# Mutating a minibinder against a YdhG-like protein

The target is a YdhG-like domain-containing protein from Bacillota.

Target sequence: MEQHIETYIKECPLEVQARLIEVHTLIEAIAKDATQCISWGMPTFKMGENLVHYAHNKHHLGLYPGSEAIVFFEDRLNDYKHSKGAIQFPYAKELPVQLIQDIVHYRVESVTANKKAR

Starting binder: HRRRRRRFRRRRRRVQEEVQNGRREAEALGMQRFAQALQRLYFMLQQAEDEEDLEIVVEIVNELMEEIAEAAAQ

This is the structural model for those sequences.
Amino acid sequence: MEQHIETYIKECPLEVQARLIEVHTLIEAIAKDATQCISWGMPTFKMGENLVHYAHNKHHLGLYPGSEAIVFFEDRLNDYKHSKGAIQFPYAKELPVQLIQDIVHYRVESVTANKKAR
Amino acid sequence: HRRRRRRFRRRRRRVQEEVQNGRREAEALGMQRFAQALQRLYFMLQQAEDEEDLEIVVEIVNELMEEIAEAAAQ
């Protein structure tokens, strides 16, 4: 885990730190070649371009996988509040591990395909 | 290319206005931490390079405004 992201998580309320580490670990395991940084004040994975951001919010973890990914996964987001650029995962609900993994896989493949299309 | 750049800059200006409106609202409510976060976001907007960056900023503003509204209701 990149040091500035580690600091970000440690500054969050203690009760949510395990959830943030869990999400980070899920993304990291799939996006193995991504660099990690803080962008827009949020933990960020990057593969030449931004891959995904996540953030602590008062009542939920926010995932920001890009608007194309949200459109692609729309039919699987009915249980989660979402908008053009964000998906909300309430701390009060169990984390949908498989859904998050699928979203990250989609983003890795999409970013990789865009590099080859150049 | 020029048409897409003009739409981007126009969209960015609208997002900048939204951030500043949020900042002014937070200040009026005495919520200095939220006002400072929105001010920092306003300056970061200068670094936005594409529509996805603008979408991220809009999402951050939406989160901050929800927290402001919740705090004001308590």

Every structure and change in binding described here is a computed estimate, plausible but never measured.

## 1. Asp53Gly

Asp53, in the binder's third helix, rests against the target's Trp40, and glycine removes its side chain. Predicted affinity falls sharply, so the starting design is retained. The variant has no reliable placement on the target. Glycine probably costs both the tryptophan contact and some helix stability.

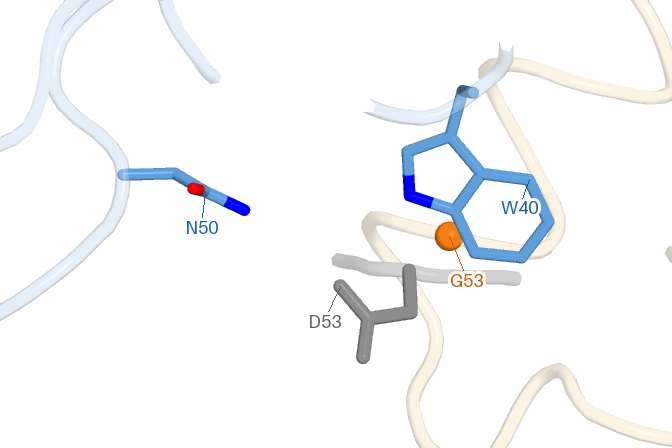
Asp53Gly, with the old side chain in gray, the new residue in orange, and target residues Trp40 and Asn50 in blue. Here and below, any dashes link polar atoms that lie close in one sampled model; some don't hold up in repeat predictions, and the text doesn't count them.

## 2. Ala48Val

Ala48, in the binder loop before the third helix, also touches the target's Trp40. Enlarging it to valine is strongly disfavored by the calculation. Valine still meets Trp40, but the binder loses hydrogen bonds to the target's Ser67 backbone and His59, along with a contact to Tyr64. The extra bulk may push the whole helix out of position.

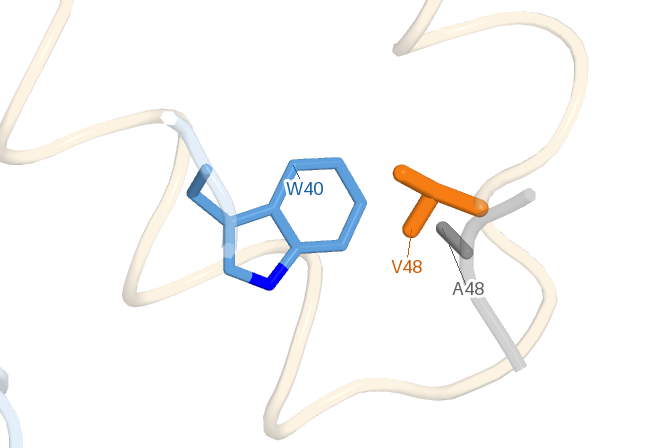
Ala48Val beside the target's Trp40.

## 3. Glu67Lys

This mutation reverses the charge of the binder's Glu67, which lies against the target's Lys58 and hydrogen-bonds to its backbone. The modelled interaction gets much weaker, and the binder's position becomes uncertain. Repulsion between the two lysines is a likely cause.

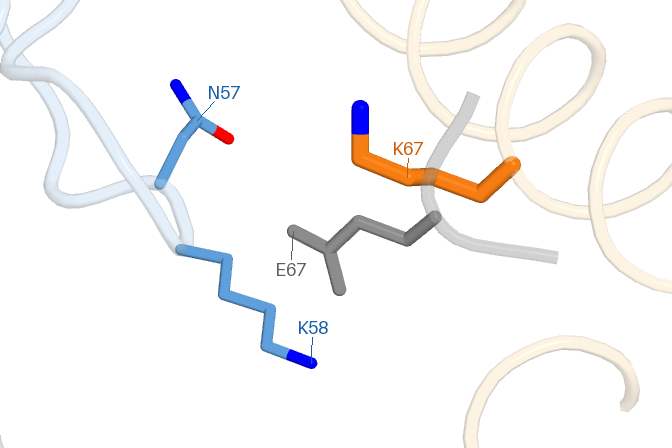
Glu67Lys laid onto the earlier design's pose, with the target's Asn57 and Lys58.

## 4. Glu59Tyr

Midway along the third helix, Glu59 touches the target's Tyr64, Gly85 and Ala86 and hydrogen-bonds to Ser83 and the Gly85 backbone. With tyrosine here, predicted affinity drops steeply. No dependable complex emerges, perhaps because a bulky ring cannot reproduce the carboxylate's hydrogen bonds.

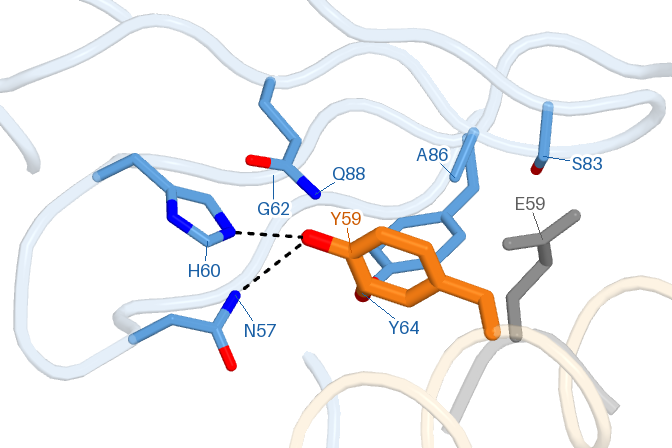
Glu59Tyr among target residues including Tyr64, Ser83, Ala86 and Gln88.

## 5. Glu55Phe

Phenylalanine replaces Glu55, a third-helix residue lying against the target's Lys84. Predicted affinity rises, and this variant becomes the best design so far.

The ring keeps the Lys84 contact and reaches the target's Ser67. Elsewhere in the binder, Glu52 also settles against Ser67, while Glu59 lets go of the target's Gly85. A nonpolar surface probably suits the hydrocarbon stretch of Lys84, with which the glutamate shows no salt bridge. A nearby lysine does not always call for an acid.

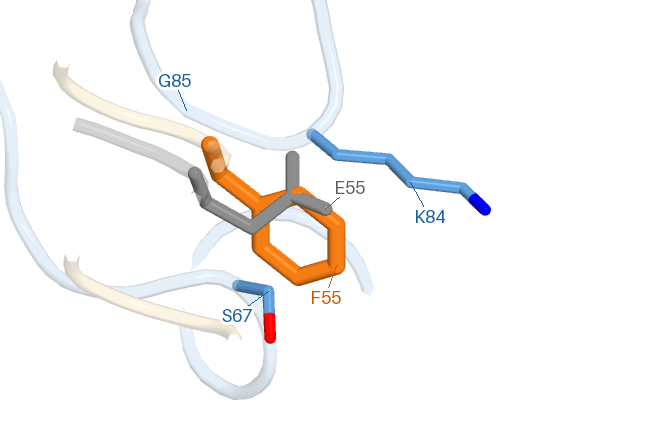
Glu55Phe with the target's Ser67, Lys84 and Gly85.

## 6. Ile56Leu

With Phe55 carried forward, the neighboring Ile56 becomes leucine. The isoleucine sits among the target's Trp40, His53 and Tyr64. The modelled interaction gets weaker, and the mutation is dropped. Leucine keeps all three partners and adds the target's Met42, so the contacts alone do not explain the result. Isoleucine's branching may simply fit better.

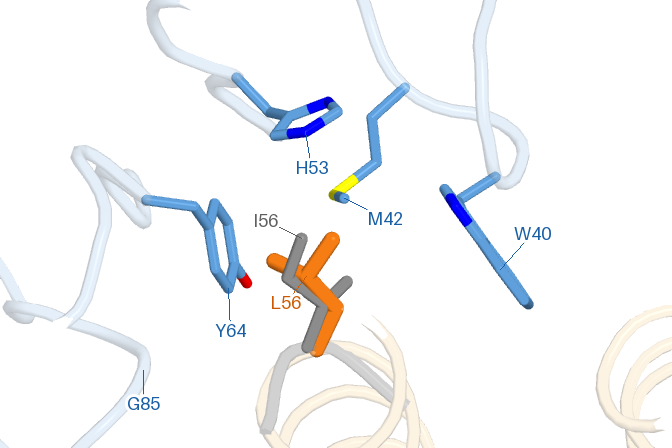
Ile56Leu with the target's Trp40, Met42, His53 and Tyr64.

## 7. Glu66Pro

Late in the third helix, Glu66 forms a salt bridge with the target's Lys81. The calculation heavily disfavors proline here. The new residue makes no lasting contact, the binder's Glu70 loses the target's Lys58 and His59, and its Ile56 loses Tyr64. Proline lacks the amide hydrogen a helix needs, so distortion probably compounds the loss of the charge pair.

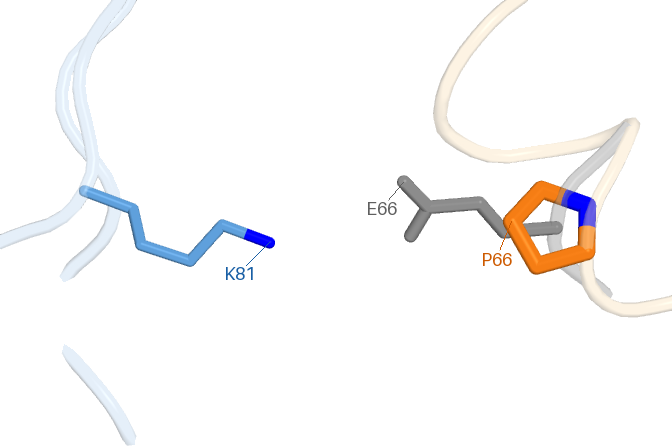
Glu66Pro near the target's Lys81.

## 8. Ile56Pro

Proline now replaces the binder's Ile56, the partner of the target's Trp40, His53 and Tyr64. Predicted affinity falls far below that of the best design so far. The binder finds no well-defined position, plausibly because proline both bends the helix and leaves the aromatic site underfilled.

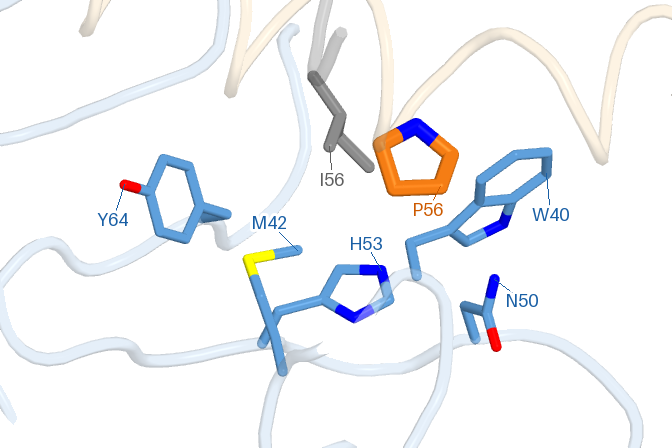
Ile56Pro facing target residues including Trp40, His53 and Tyr64.

## 9. Ile60Trp

Ile60, on the third helix, only grazes the target's Trp40, Met42 and Tyr64. Substituting tryptophan makes the modelled interaction far weaker. The large ring reaches the target's Met42 and Ala55, but the binder's Ile56 is parted from Tyr64. Filling one space seems to disturb a more useful contact next door.

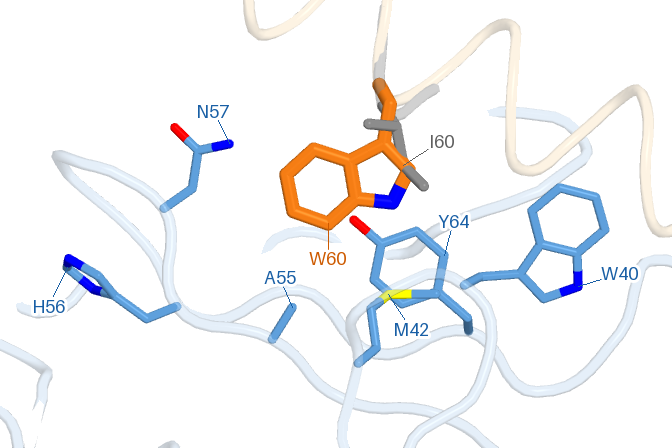
Ile60Trp with target residues including Trp40, Met42, Ala55 and Tyr64.

## 10. Ile56Tyr

This variant puts tyrosine where the binder's Ile56 meets the target's Trp40, His53 and Tyr64. It is strongly disfavored by the calculation. Tyrosine touches His53 and Tyr64 but loses Trp40, suggesting that a long, flat ring is a poor match for the space, even with aromatic neighbors.

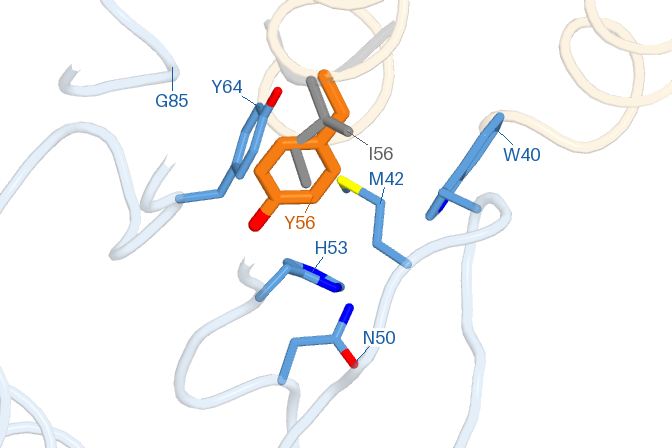
Ile56Tyr beside target residues including Trp40, His53 and Tyr64.

## 11. Phe55Met

The binder's Phe55, against the target's Ser67 and Lys84, becomes methionine. Predicted affinity holds about level, and phenylalanine stays. Methionine keeps both partners and adds the target's Gly85, with a mix of contacts gained and lost elsewhere. The position appears to suit a sizeable nonpolar side chain, aromatic or not.

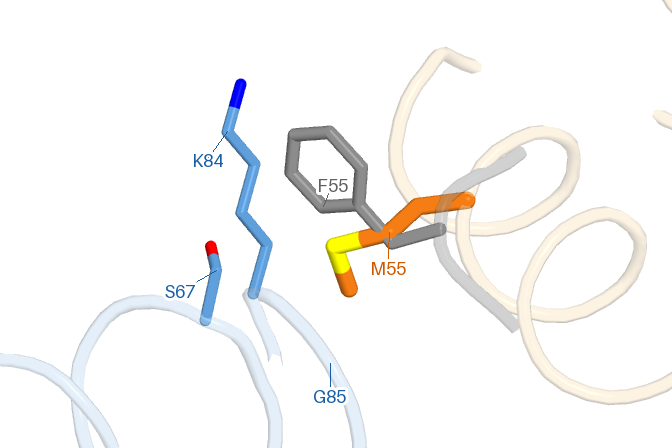
Phe55Met with the target's Ser67, Lys84 and Gly85.

## 12. Asp53Tyr

Tyrosine takes the place of the binder's Asp53, next to the target's Trp40. The modelled interaction weakens greatly, and no trustworthy arrangement of the two chains results. Since glycine also fares badly, aspartate's compact size or its charge may be what matters.

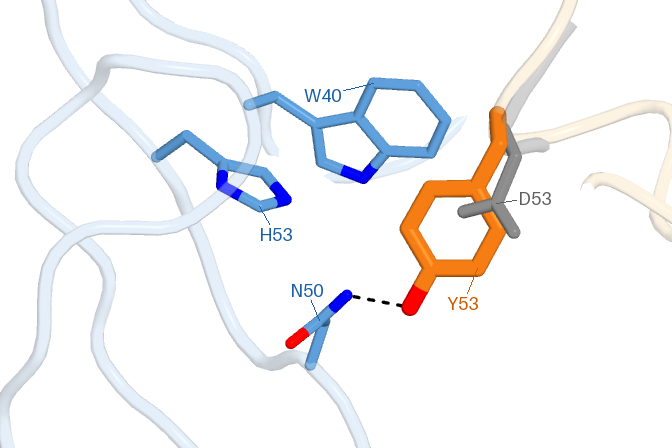
Asp53Tyr near the target's Trp40, Asn50 and His53.

## 13. Glu63Asn

Glu63, on the third helix, touches the target's Asn57 and hydrogen-bonds to His60 and Gln88. The shorter, neutral asparagine is favored by the calculation and joins Phe55 in the best design so far.

Asn63 keeps the bond to Gln88 and trades the one to His60 for one to Asn57. An amide can both donate and accept hydrogen bonds, which likely suits these two amide partners on the target.

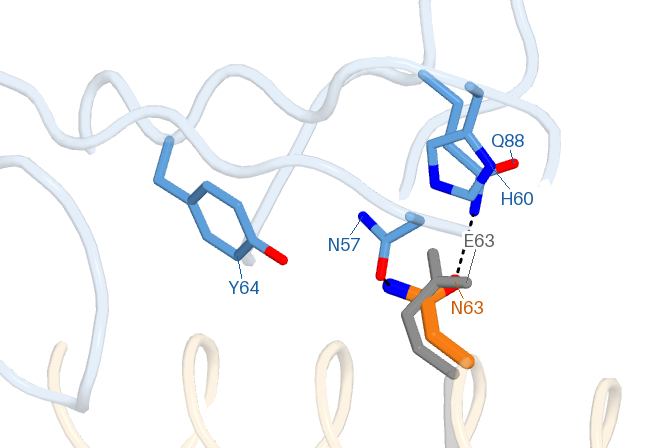
Glu63Asn with the target's Asn57, His60, Tyr64 and Gln88.

## 14. Met44Leu

Met44 reaches from the binder's second helix to the target's Trp40. Changing it to leucine leaves predicted affinity essentially unchanged, so methionine is kept. Leucine makes the same contact, and either hydrophobic side chain seems able to cover this part of the ring.

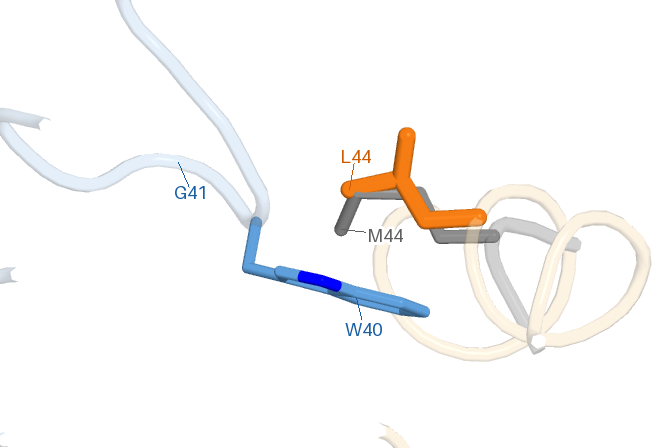
Met44Leu beside the target's Trp40 and Gly41.

## 15. Ile56Pro

Ile56Pro is now made in the binder carrying Asn63, where the isoleucine touches the target's Trp40 and Tyr64. Once more, predicted affinity plunges and the binder cannot be placed with any certainty. The change at position 63 presumably does nothing to relieve a disrupted helix.

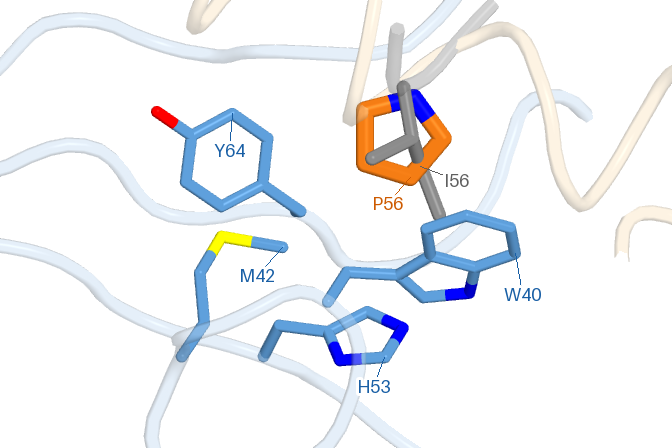
Ile56Pro with the target's Trp40, Met42, His53 and Tyr64.

## 16. Ile56Arg

Arginine brings a long, charged side chain to the spot where the binder's Ile56 meets the target's Trp40 and Tyr64. The modelled interaction becomes much weaker, with no clear binding geometry. Burying a charge is probably costly, and all the substitutions here point to a site that closely matches isoleucine's shape.

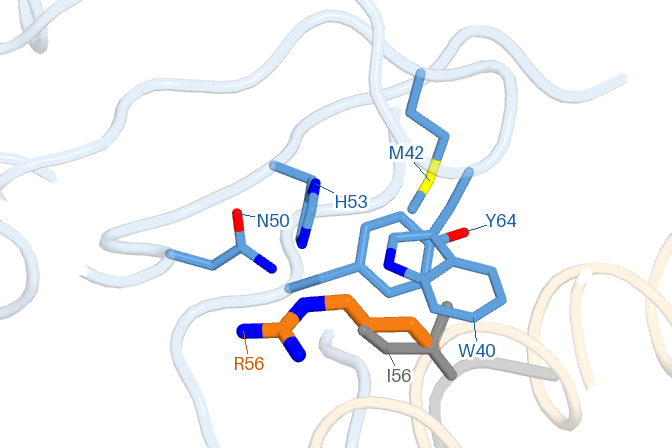
Ile56Arg among target residues including Trp40, His53 and Tyr64.

## 17. Glu59Arg

In the best design so far, Glu59 touches the target's Tyr64 and Ala86 and hydrogen-bonds to Ser83 and Gln88. The calculation disfavors arginine here by a wide margin and leaves the binder's position unresolved. Like tyrosine, arginine is larger than glutamate and probably cannot stand in for it as a hydrogen-bond acceptor.

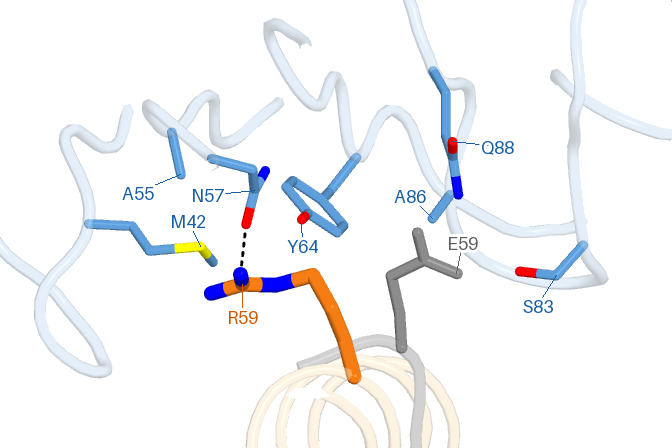
Glu59Arg with target residues including Tyr64, Ser83, Ala86 and Gln88.

## 18. Met31Leu

Leucine replaces Met31, a binder loop residue with no persistent contact to the target. Predicted affinity stays about the same, and the mutation is not kept. Leucine does not engage the target either, which likely explains the indifference.

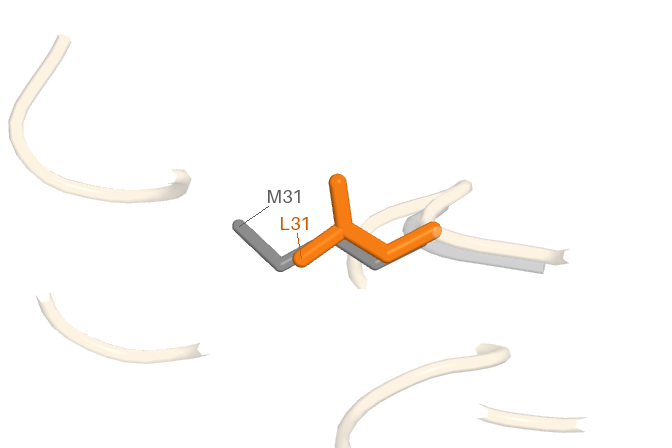
Met31Leu, with no target residue near enough to draw.

## The resulting design

The best design overall carries Glu55Phe and Glu63Asn. Its predicted affinity is higher than the starting binder's, and its interface is modelled with confidence.

Final sequence: HRRRRRRFRRRRRRVQEEVQNGRREAEALGMQRFAQALQRLYFMLQQAEDEEDLFIVVEIVNNLMEEIAEAAAQ

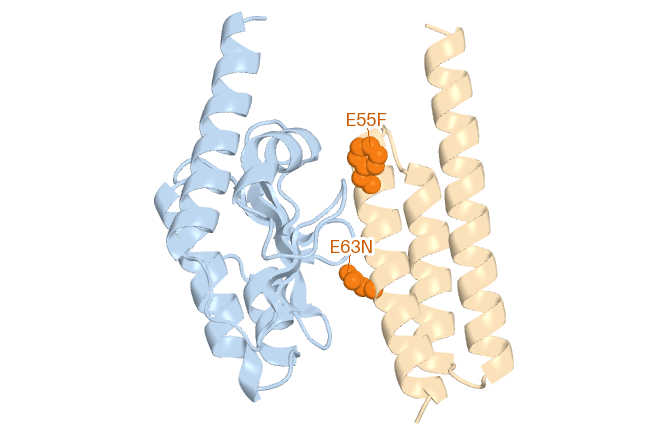
The final complex, with the target in pale blue, the binder in pale orange, and the Glu55Phe and Glu63Asn side chains as orange spheres.

## What this target wants from a binder

The predictions favor an intact third helix carrying most of the interface, with a close fit around the target's Trp40. The binder surrounds that ring with Met44, Ala48, Asp53, Ile56 and Val57. Position 44 accepts leucine too, but a small alanine at 48, aspartate at 53 and isoleucine at 56 are favored over every replacement tried. Beside them, position 55 does best with a nonpolar side chain, phenylalanine or methionine, against the target's Ser67 and Lys84.

Farther along the helix, the predictions favor matched polar groups: glutamate at 59 for the target's Ser83 and Gln88, asparagine at 63 for its Asn57 and Gln88, and glutamates at 66 and 67 facing its Lys81 and Lys58. The binder's Glu52 and Glu70 add hydrogen bonds at either end, though neither they nor Val57 are varied here.

The changes to avoid, by these predictions, are proline or glycine on the contact face of the helix, positive charge at 56, 59 or 67, and extra bulk at 48, 53, 56, 59 or 60. As Ile56Leu shows, touching more of the target does not by itself raise predicted affinity.